The starting design is a 122-residue nanobody directed at an AlpA family transcriptional regulator from Rhodobacterales. All structures and binding effects here are computed, not measured.

Target sequence: MKQIADERLLTRKEVEEAFGLSKRFLELAAVNGGGPIMIKIGRSVRYRASDIRSWIDDHAVKSTSQLPGLAR

Starting nanobody: EVQLLESGGGEVQPGGSLRLSCAASGSTGTFIISSWYRQAPGKQREWVSTIIVFGATNYAESVKGRFTISRDNAKNTLYLQMSSLRAEDTAVYYCARAKIFDPDSDEPNDYWGQGTLVTVKP

Predicted starting complex, target first:
Amino acid sequence: MKQIADERLLTRKEVEEAFGLSKRFLELAAVNGGGPIMIKIGRSVRYRASDIRSWIDDHAVKSTSQLPGLAR
Amino acid sequence: EVQLLESGGGEVQPGGSLRLSCAASGSTGTFIISSWYRQAPGKQREWVSTIIVFGATNYAESVKGRFTISRDNAKNTLYLQMSSLRAEDTAVYYCARAKIFDPDSDEPNDYWGQGTLVTVKP
Repeated sequence: MKQIADERLLTRKEVEEAFGLSKRFLELAAVNGGGPIMIKIGRSVRYRASDIRSWIDDHAVKSTSQLPGLAR
Repeated sequence: EVQLLESGGGEVQPGGSLRLSCAASGSTGTFIISSWYRQAPGKQREWVSTIIVFGATNYAESVKGRFTISRDNAKNTLYLQMSSLRAEDTAVYYCARAKIFDPDSDEPNDYWGQGTLVTVKP
């Protein structure tokens, strides 16, 4: 279930459910750029599982490592 | 509701080793990111290490080569193996994890533990 084949095409909902990358982020990135590679099939957007994996590997640690220390 | 509980802290001599654990309860899924942070007395909380759902790991330069982050998904537990401990490693260590990652958010972590104290004697 967590080990999805690299070629599998996923909807935004499926990406969030399978990998935890925000559907809201994917929707905004489709307009603004800066997200994973999209595959358009007609009016539909899909994501290849391997492209999502690569994107997460490249971006998640930058976010966690740049979190300011919270003394609160 | 998801709760994180750290354990494994304590006192240790310089050069010693400790293994911290962070047990997750109330979780029915996976965590896309899992991290350790620490806060020394009088200092800001700082990032130590992160492991990603696919297994990639990263470390702060100050701990690289001495600390190893890992996880056991069957036990819903995150680990930090600490070796070659130094006085400057003295801090409260916090586990932080996320189920949903939004790269545009200024807070990547969904859940935080209460912390476990590590004291390296001078």

Numbering is sequential along each chain and follows no antibody scheme. The nanobody sits on a largely helical surface. CDR1 and CDR2 cover target Phe19, Ile56, Ala60 and Val61, while CDR3 runs along the target's Gly20–Ser22 loop and forms a salt bridge with its Arg24. Framework residues Tyr37, Trp47 and Trp112 meet the target's Thr64–Leu67 stretch. Each mutant is compared with the parent, the best design so far.

The first mutant is Pro103Gly+Pro108Gly. Pro103 rests on target Leu21, Phe25 and Trp55, and Pro108 on target Ser63, Thr64 and Leu67. If these edits are made, binding is predicted to be far poorer. No reliable pose emerges, perhaps because glycine removes both packing rings and loosens CDR3.

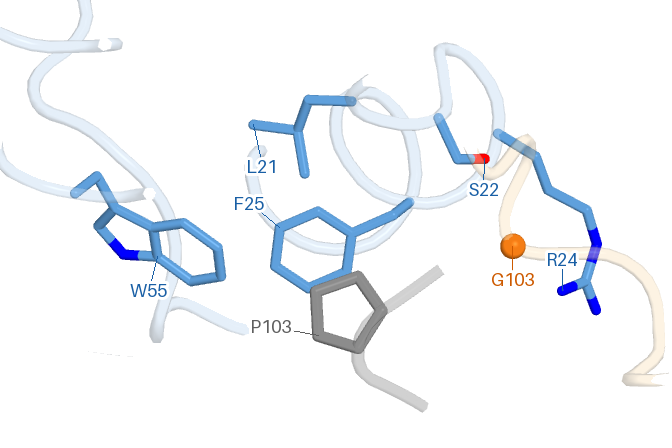
Pro103Gly laid onto the parent's pose near target Leu21, Phe25 and Trp55, with the old side chain gray, the new residue orange and the target blue. Throughout, dashed lines are the polar contacts of just the one model drawn; the discussion ignores those that don't recur across predictions.

In Ile32Val+Ile52Thr, the original Ile32 touches target Phe19, Gly20 and Ile56, and Ile52 touches target Ala60 and Val61. The modelled interaction gains strength over the parent, and both edits are carried forward. Val32 keeps the same partners, while Thr52 trades hydrophobic contacts for a hydrogen bond to target Asp57, which binder Ala56 now also touches. A hydroxyl plausibly suits that carboxylate, although neither edit is tested alone.

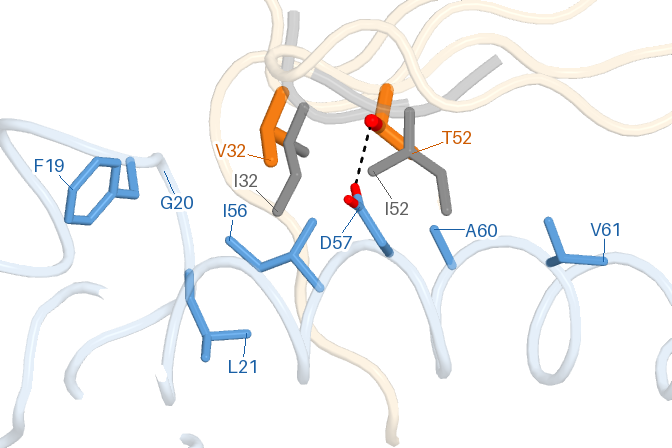
Ile32Val+Ile52Thr with target Phe19, Ile56, Asp57 and Val61.

Val32His+Val53Leu alters two residues beside target Phe19: Val32 lies against it and Val53 only grazes it. This mutant shows greatly reduced predicted binding and cannot be placed with confidence. Both replacements are larger, so crowding is possible.

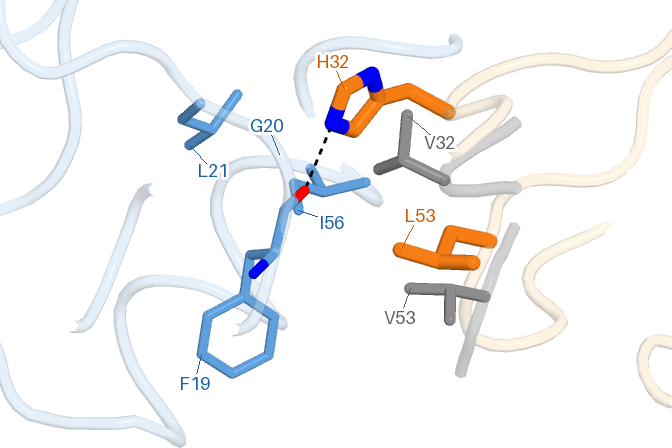
Val32His+Val53Leu with target Phe19, Gly20 and Ile56.

Next comes Phe54Lys+Asp102Asn. In CDR2, Phe54 lies against target Phe19, Arg53, Ile56 and Asp57, while Asp102 in CDR3 meets target Ser22. Should both edits be made, recognition is expected to deteriorate sharply. No dependable pose results. Lysine may be a poor substitute because it lacks the ring and brings positive charge near target Arg53.

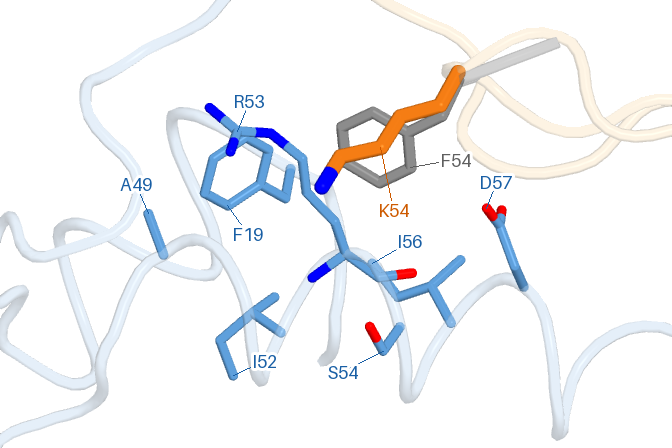
Phe54Lys laid onto the parent's pose near target Phe19, Arg53 and Ile56.

Phe54Tyr+Pro103Gln changes the same ring, along with the proline on target Leu21, Phe25 and Trp55. After these edits, predicted affinity is much lower, and the placement is uncertain. Tyrosine adds only a hydroxyl, but either that group or the polar glutamine could disturb nonpolar packing.

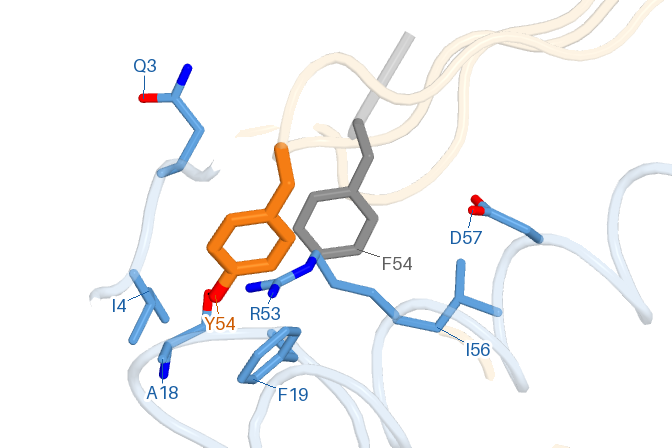
Phe54Tyr with target Phe19, Arg53, Ile56 and Asp57.

Phe54Lys+Asp106Tyr replaces the ring beside target Phe19 and an aspartate that just reaches target Leu67. Frankly, the prediction looks like a large step backward. Again there is no credible pose. Lys54 recurs with a different partner edit, which casts suspicion on it without isolating it.

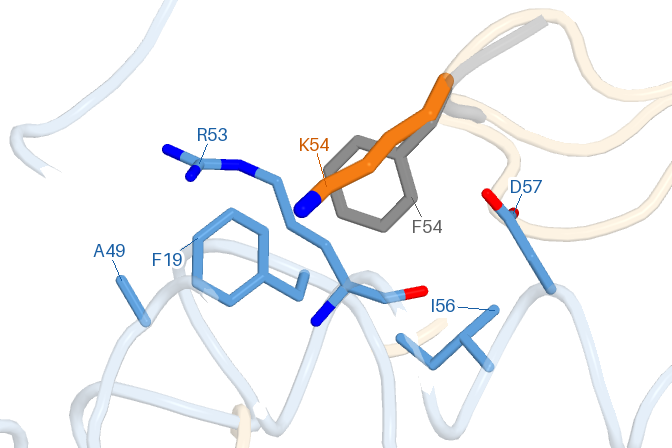
Phe54Lys overlaid on the parent's pose beside target Phe19, Arg53 and Asp57.

Phe54Gln+Asp106Met edits those same contacts with target Phe19 and Leu67. With this pair, computed binding is far poorer, and the pose is unresolved. Glutamine is neutral, so lost hydrophobic packing may explain more than charge does.

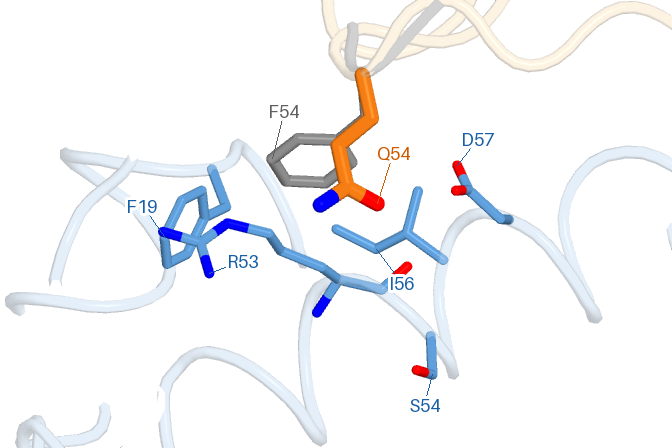
Phe54Gln laid onto the parent's pose near target Phe19, Arg53 and Ile56.

Val32Trp+Ile100Arg replaces the valine on target Phe19, Gly20 and Ile56 and the CDR3 isoleucine on target Glu16 and Ser22. The modelled interaction loses much of its strength, with no convincing arrangement. Arginine could in principle pair with the glutamate, but two bulky side chains may not fit around this loop.

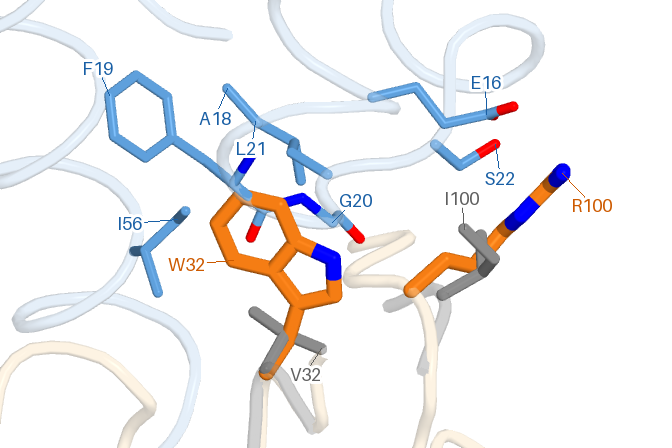
Val32Trp+Ile100Arg overlaid on the parent's pose near target Glu16, Phe19 and Ser22.

In Ala56Tyr+Asp104Thr, the outgoing alanine touches target Asp57 and the aspartate touches target Phe25. This mutant shows greatly improved predicted binding and becomes the parent. Tyr56 spans target Asp57 and Val61, and Thr104 stays on target Phe25. Binder Phe101 gains contact with target Trp55, while framework Gln44 leaves target Gly69. Tyrosine probably covers more surface, and neutral threonine may suit an aromatic neighbour better than aspartate does; either could drive the gain.

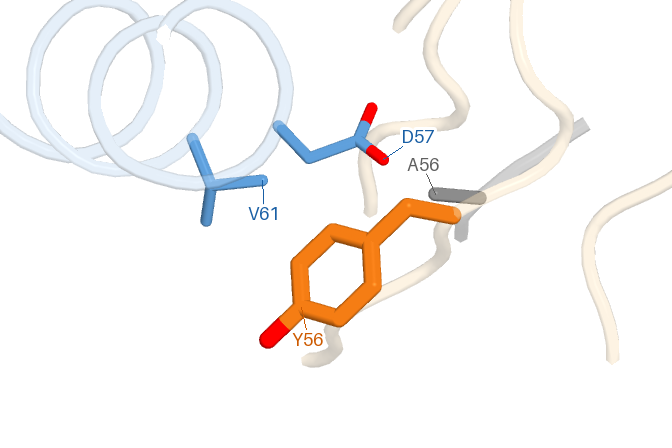
Ala56Tyr with target Asp57 and Val61.

Asp102Gly+Glu107Asp changes two CDR3 acids, the first resting on target Ser22 and the second skimming target Leu67. Should this pair be introduced, recognition is predicted to deteriorate severely. No trustworthy pose is found, and glycine may leave the loop too flexible.

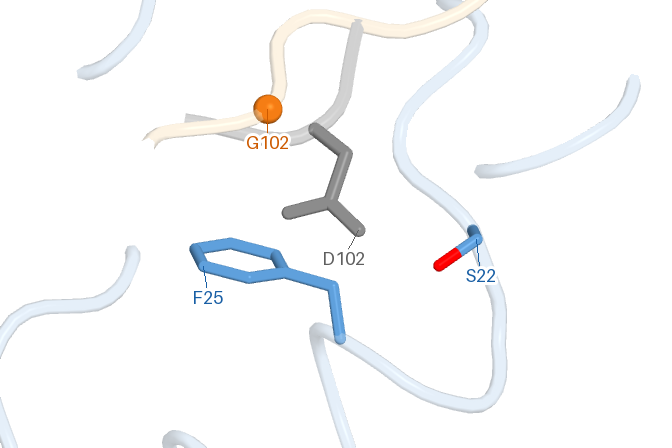
Asp102Gly with target Ser22 and Phe25.

Now consider Thr30Arg+Phe101Ala. Thr30 scarcely meets target Ala18. Phe101 forms backbone hydrogen bonds with target Gly20 and Ser22 and nestles against target Trp55, His59, Ala60 and Ser63. After the edits, computed affinity is much lower, without a settled pose. Alanine could still make the backbone bonds, so the missing ring is a likely cause, though Arg30 may contribute.

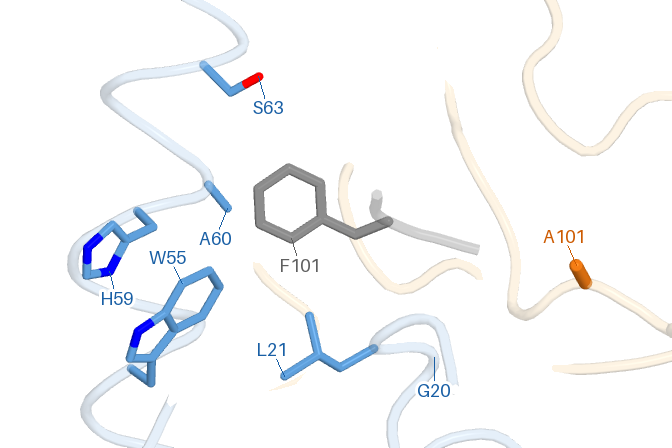
Phe101Ala laid onto the parent's pose near target Trp55, His59 and Ala60.

Ser35Arg+Lys99Asp changes residues that lightly brush target Thr64 and Gly20, respectively. In the prediction, this looks like a major step backward. Arg35 hydrogen-bonds to the backbone of target Ala60, Asp99 stays marginal, and the nanobody shifts. Binder Ile100 and Phe101 gain contacts, but Ile33 leaves target Thr64, and Tyr37 loses both its hydrogen bond there and its contact with target Leu67. Making room for arginine may cost more than the new bond returns.

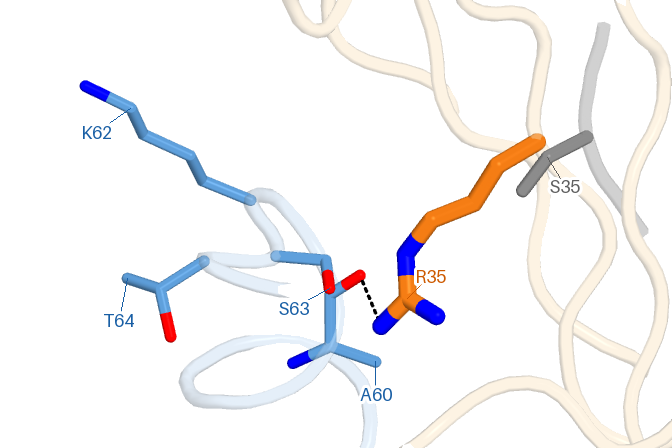
Ser35Arg with target Ala60, Ser63 and Thr64.

Ile100Trp+Phe101Leu replaces the isoleucine on target Glu16 and Ser22 and the ring against target Trp55 and His59. If both change, binding is expected to be far poorer. The complex has no well-defined pose. Leucine may not fill the ring's space, or tryptophan may crowd the target loop.

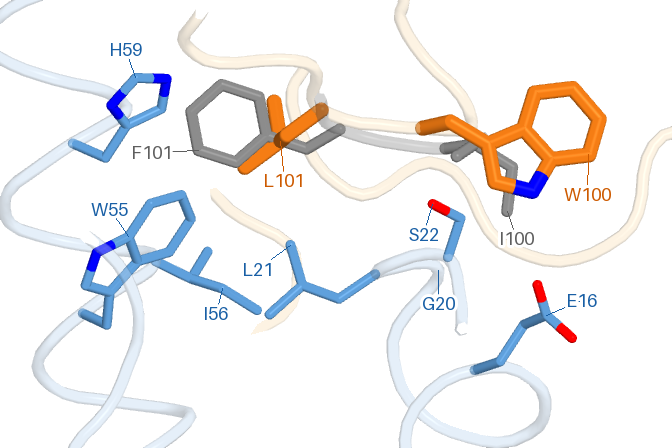
Ile100Trp+Phe101Leu with target Glu16, Ser22, Trp55 and His59.

In Val32Thr+Asn58Arg, the valine starts on target Phe19, Gly20 and Ile56, and the asparagine on target Val61. The modelled interaction is far weaker than the parent's. Thr32 hydrogen-bonds to the backbone of target Phe19, and Arg58 still meets target Val61. However, binder Ile33 and Tyr37 lose their hold on target Thr64, and Trp47 leaves target Ser65. These losses may outweigh the added bond.

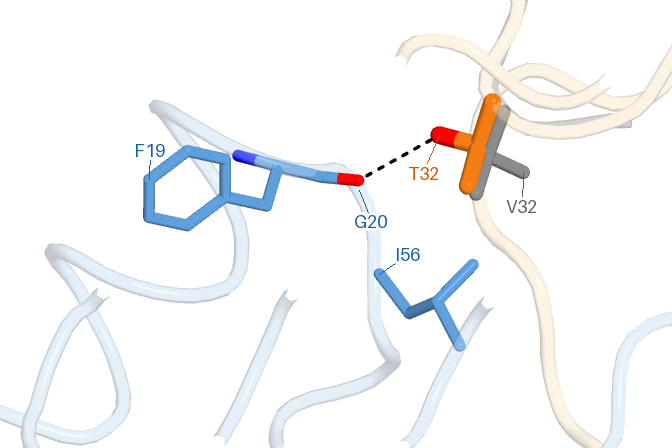
Val32Thr with target Phe19, Gly20 and Ile56.

Pro108Phe+Asn109Leu alters the proline on target Ser63, Thr64 and Leu67 and an asparagine at the fringe of that patch. Afterwards, predicted affinity is much lower. Neither new side chain holds a lasting contact, the pose moves, and binder Tyr37 parts from target Leu67. The proline may shape the loop in a way that larger hydrophobic residues cannot.

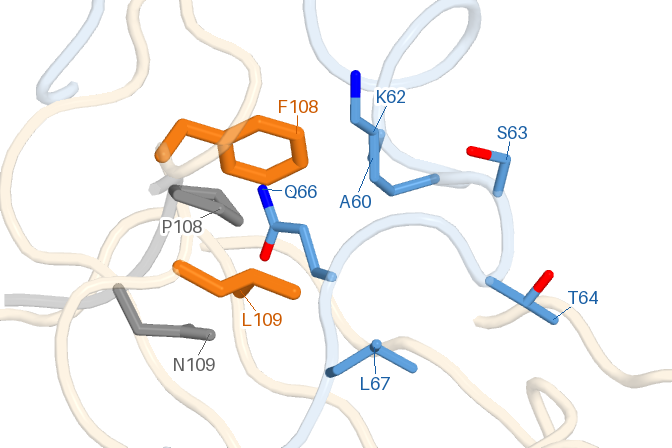
Pro108Phe+Asn109Leu with target Ser63, Thr64 and Leu67.

Asn58Leu+Phe101Ile replaces the asparagine on target Val61 and the ring beside target Trp55 and His59. This mutant shows sharply reduced predicted binding and no reliable pose. As with alanine and leucine at 101, an aliphatic side chain may be unable to replace the ring, although each comes with a second edit.

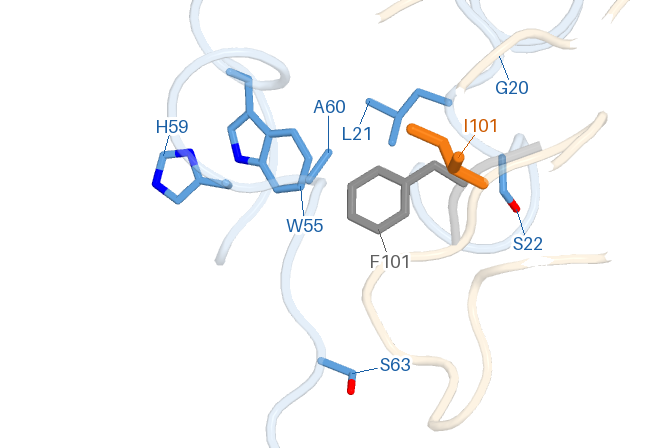
Phe101Ile with target Trp55, His59, Ala60 and Ser63.

The best design overall is Ile32Val+Ile52Thr+Ala56Tyr+Asp104Thr. It is predicted to bind far better than the start, and its interface is modelled with moderate confidence.

Final sequence: EVQLLESGGGEVQPGGSLRLSCAASGSTGTFVISSWYRQAPGKQREWVSTITVFGYTNYAESVKGRFTISRDNAKNTLYLQMSSLRAEDTAVYYCARAKIFDPTSDEPNDYWGQGTLVTVKP

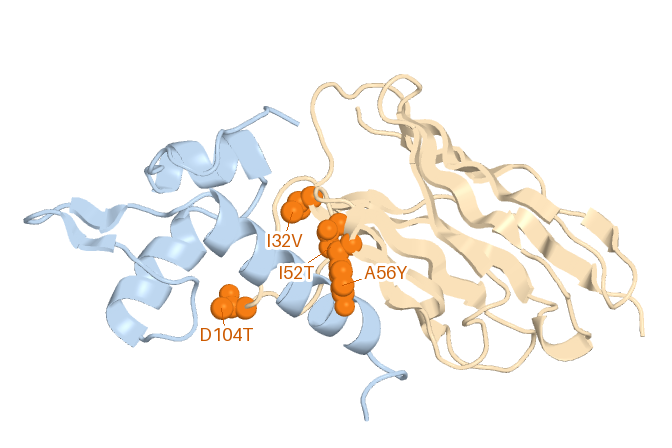
The whole final complex, with the target pale blue, the binder pale orange and side chains that differ from the start as orange spheres.

For this target, the predictions favor phenylalanine at binder position 54, against target Phe19 and Ile56, and at 101, against target Trp55 and His59 with its backbone paired to the Gly20–Ser22 loop. Around these, they favor compact nonpolar Val32, Ile100, and prolines at 103 and 108. The gains come from two pairs: Val32 with a Thr52 hydroxyl facing target Asp57, and a broad Tyr56 ring reaching target Val61 with neutral Thr104 on target Phe25.

The predictions disfavor mutants that replace either phenylalanine, put glycine into CDR3, or add bulk at 32, 35, 100 or 108. They also favor keeping framework Tyr37 on target Thr64 and Leu67, since new hydrogen bonds elsewhere do not rescue mutants that loosen it. Because every edit comes in a pair, each preference at a single position remains an inference.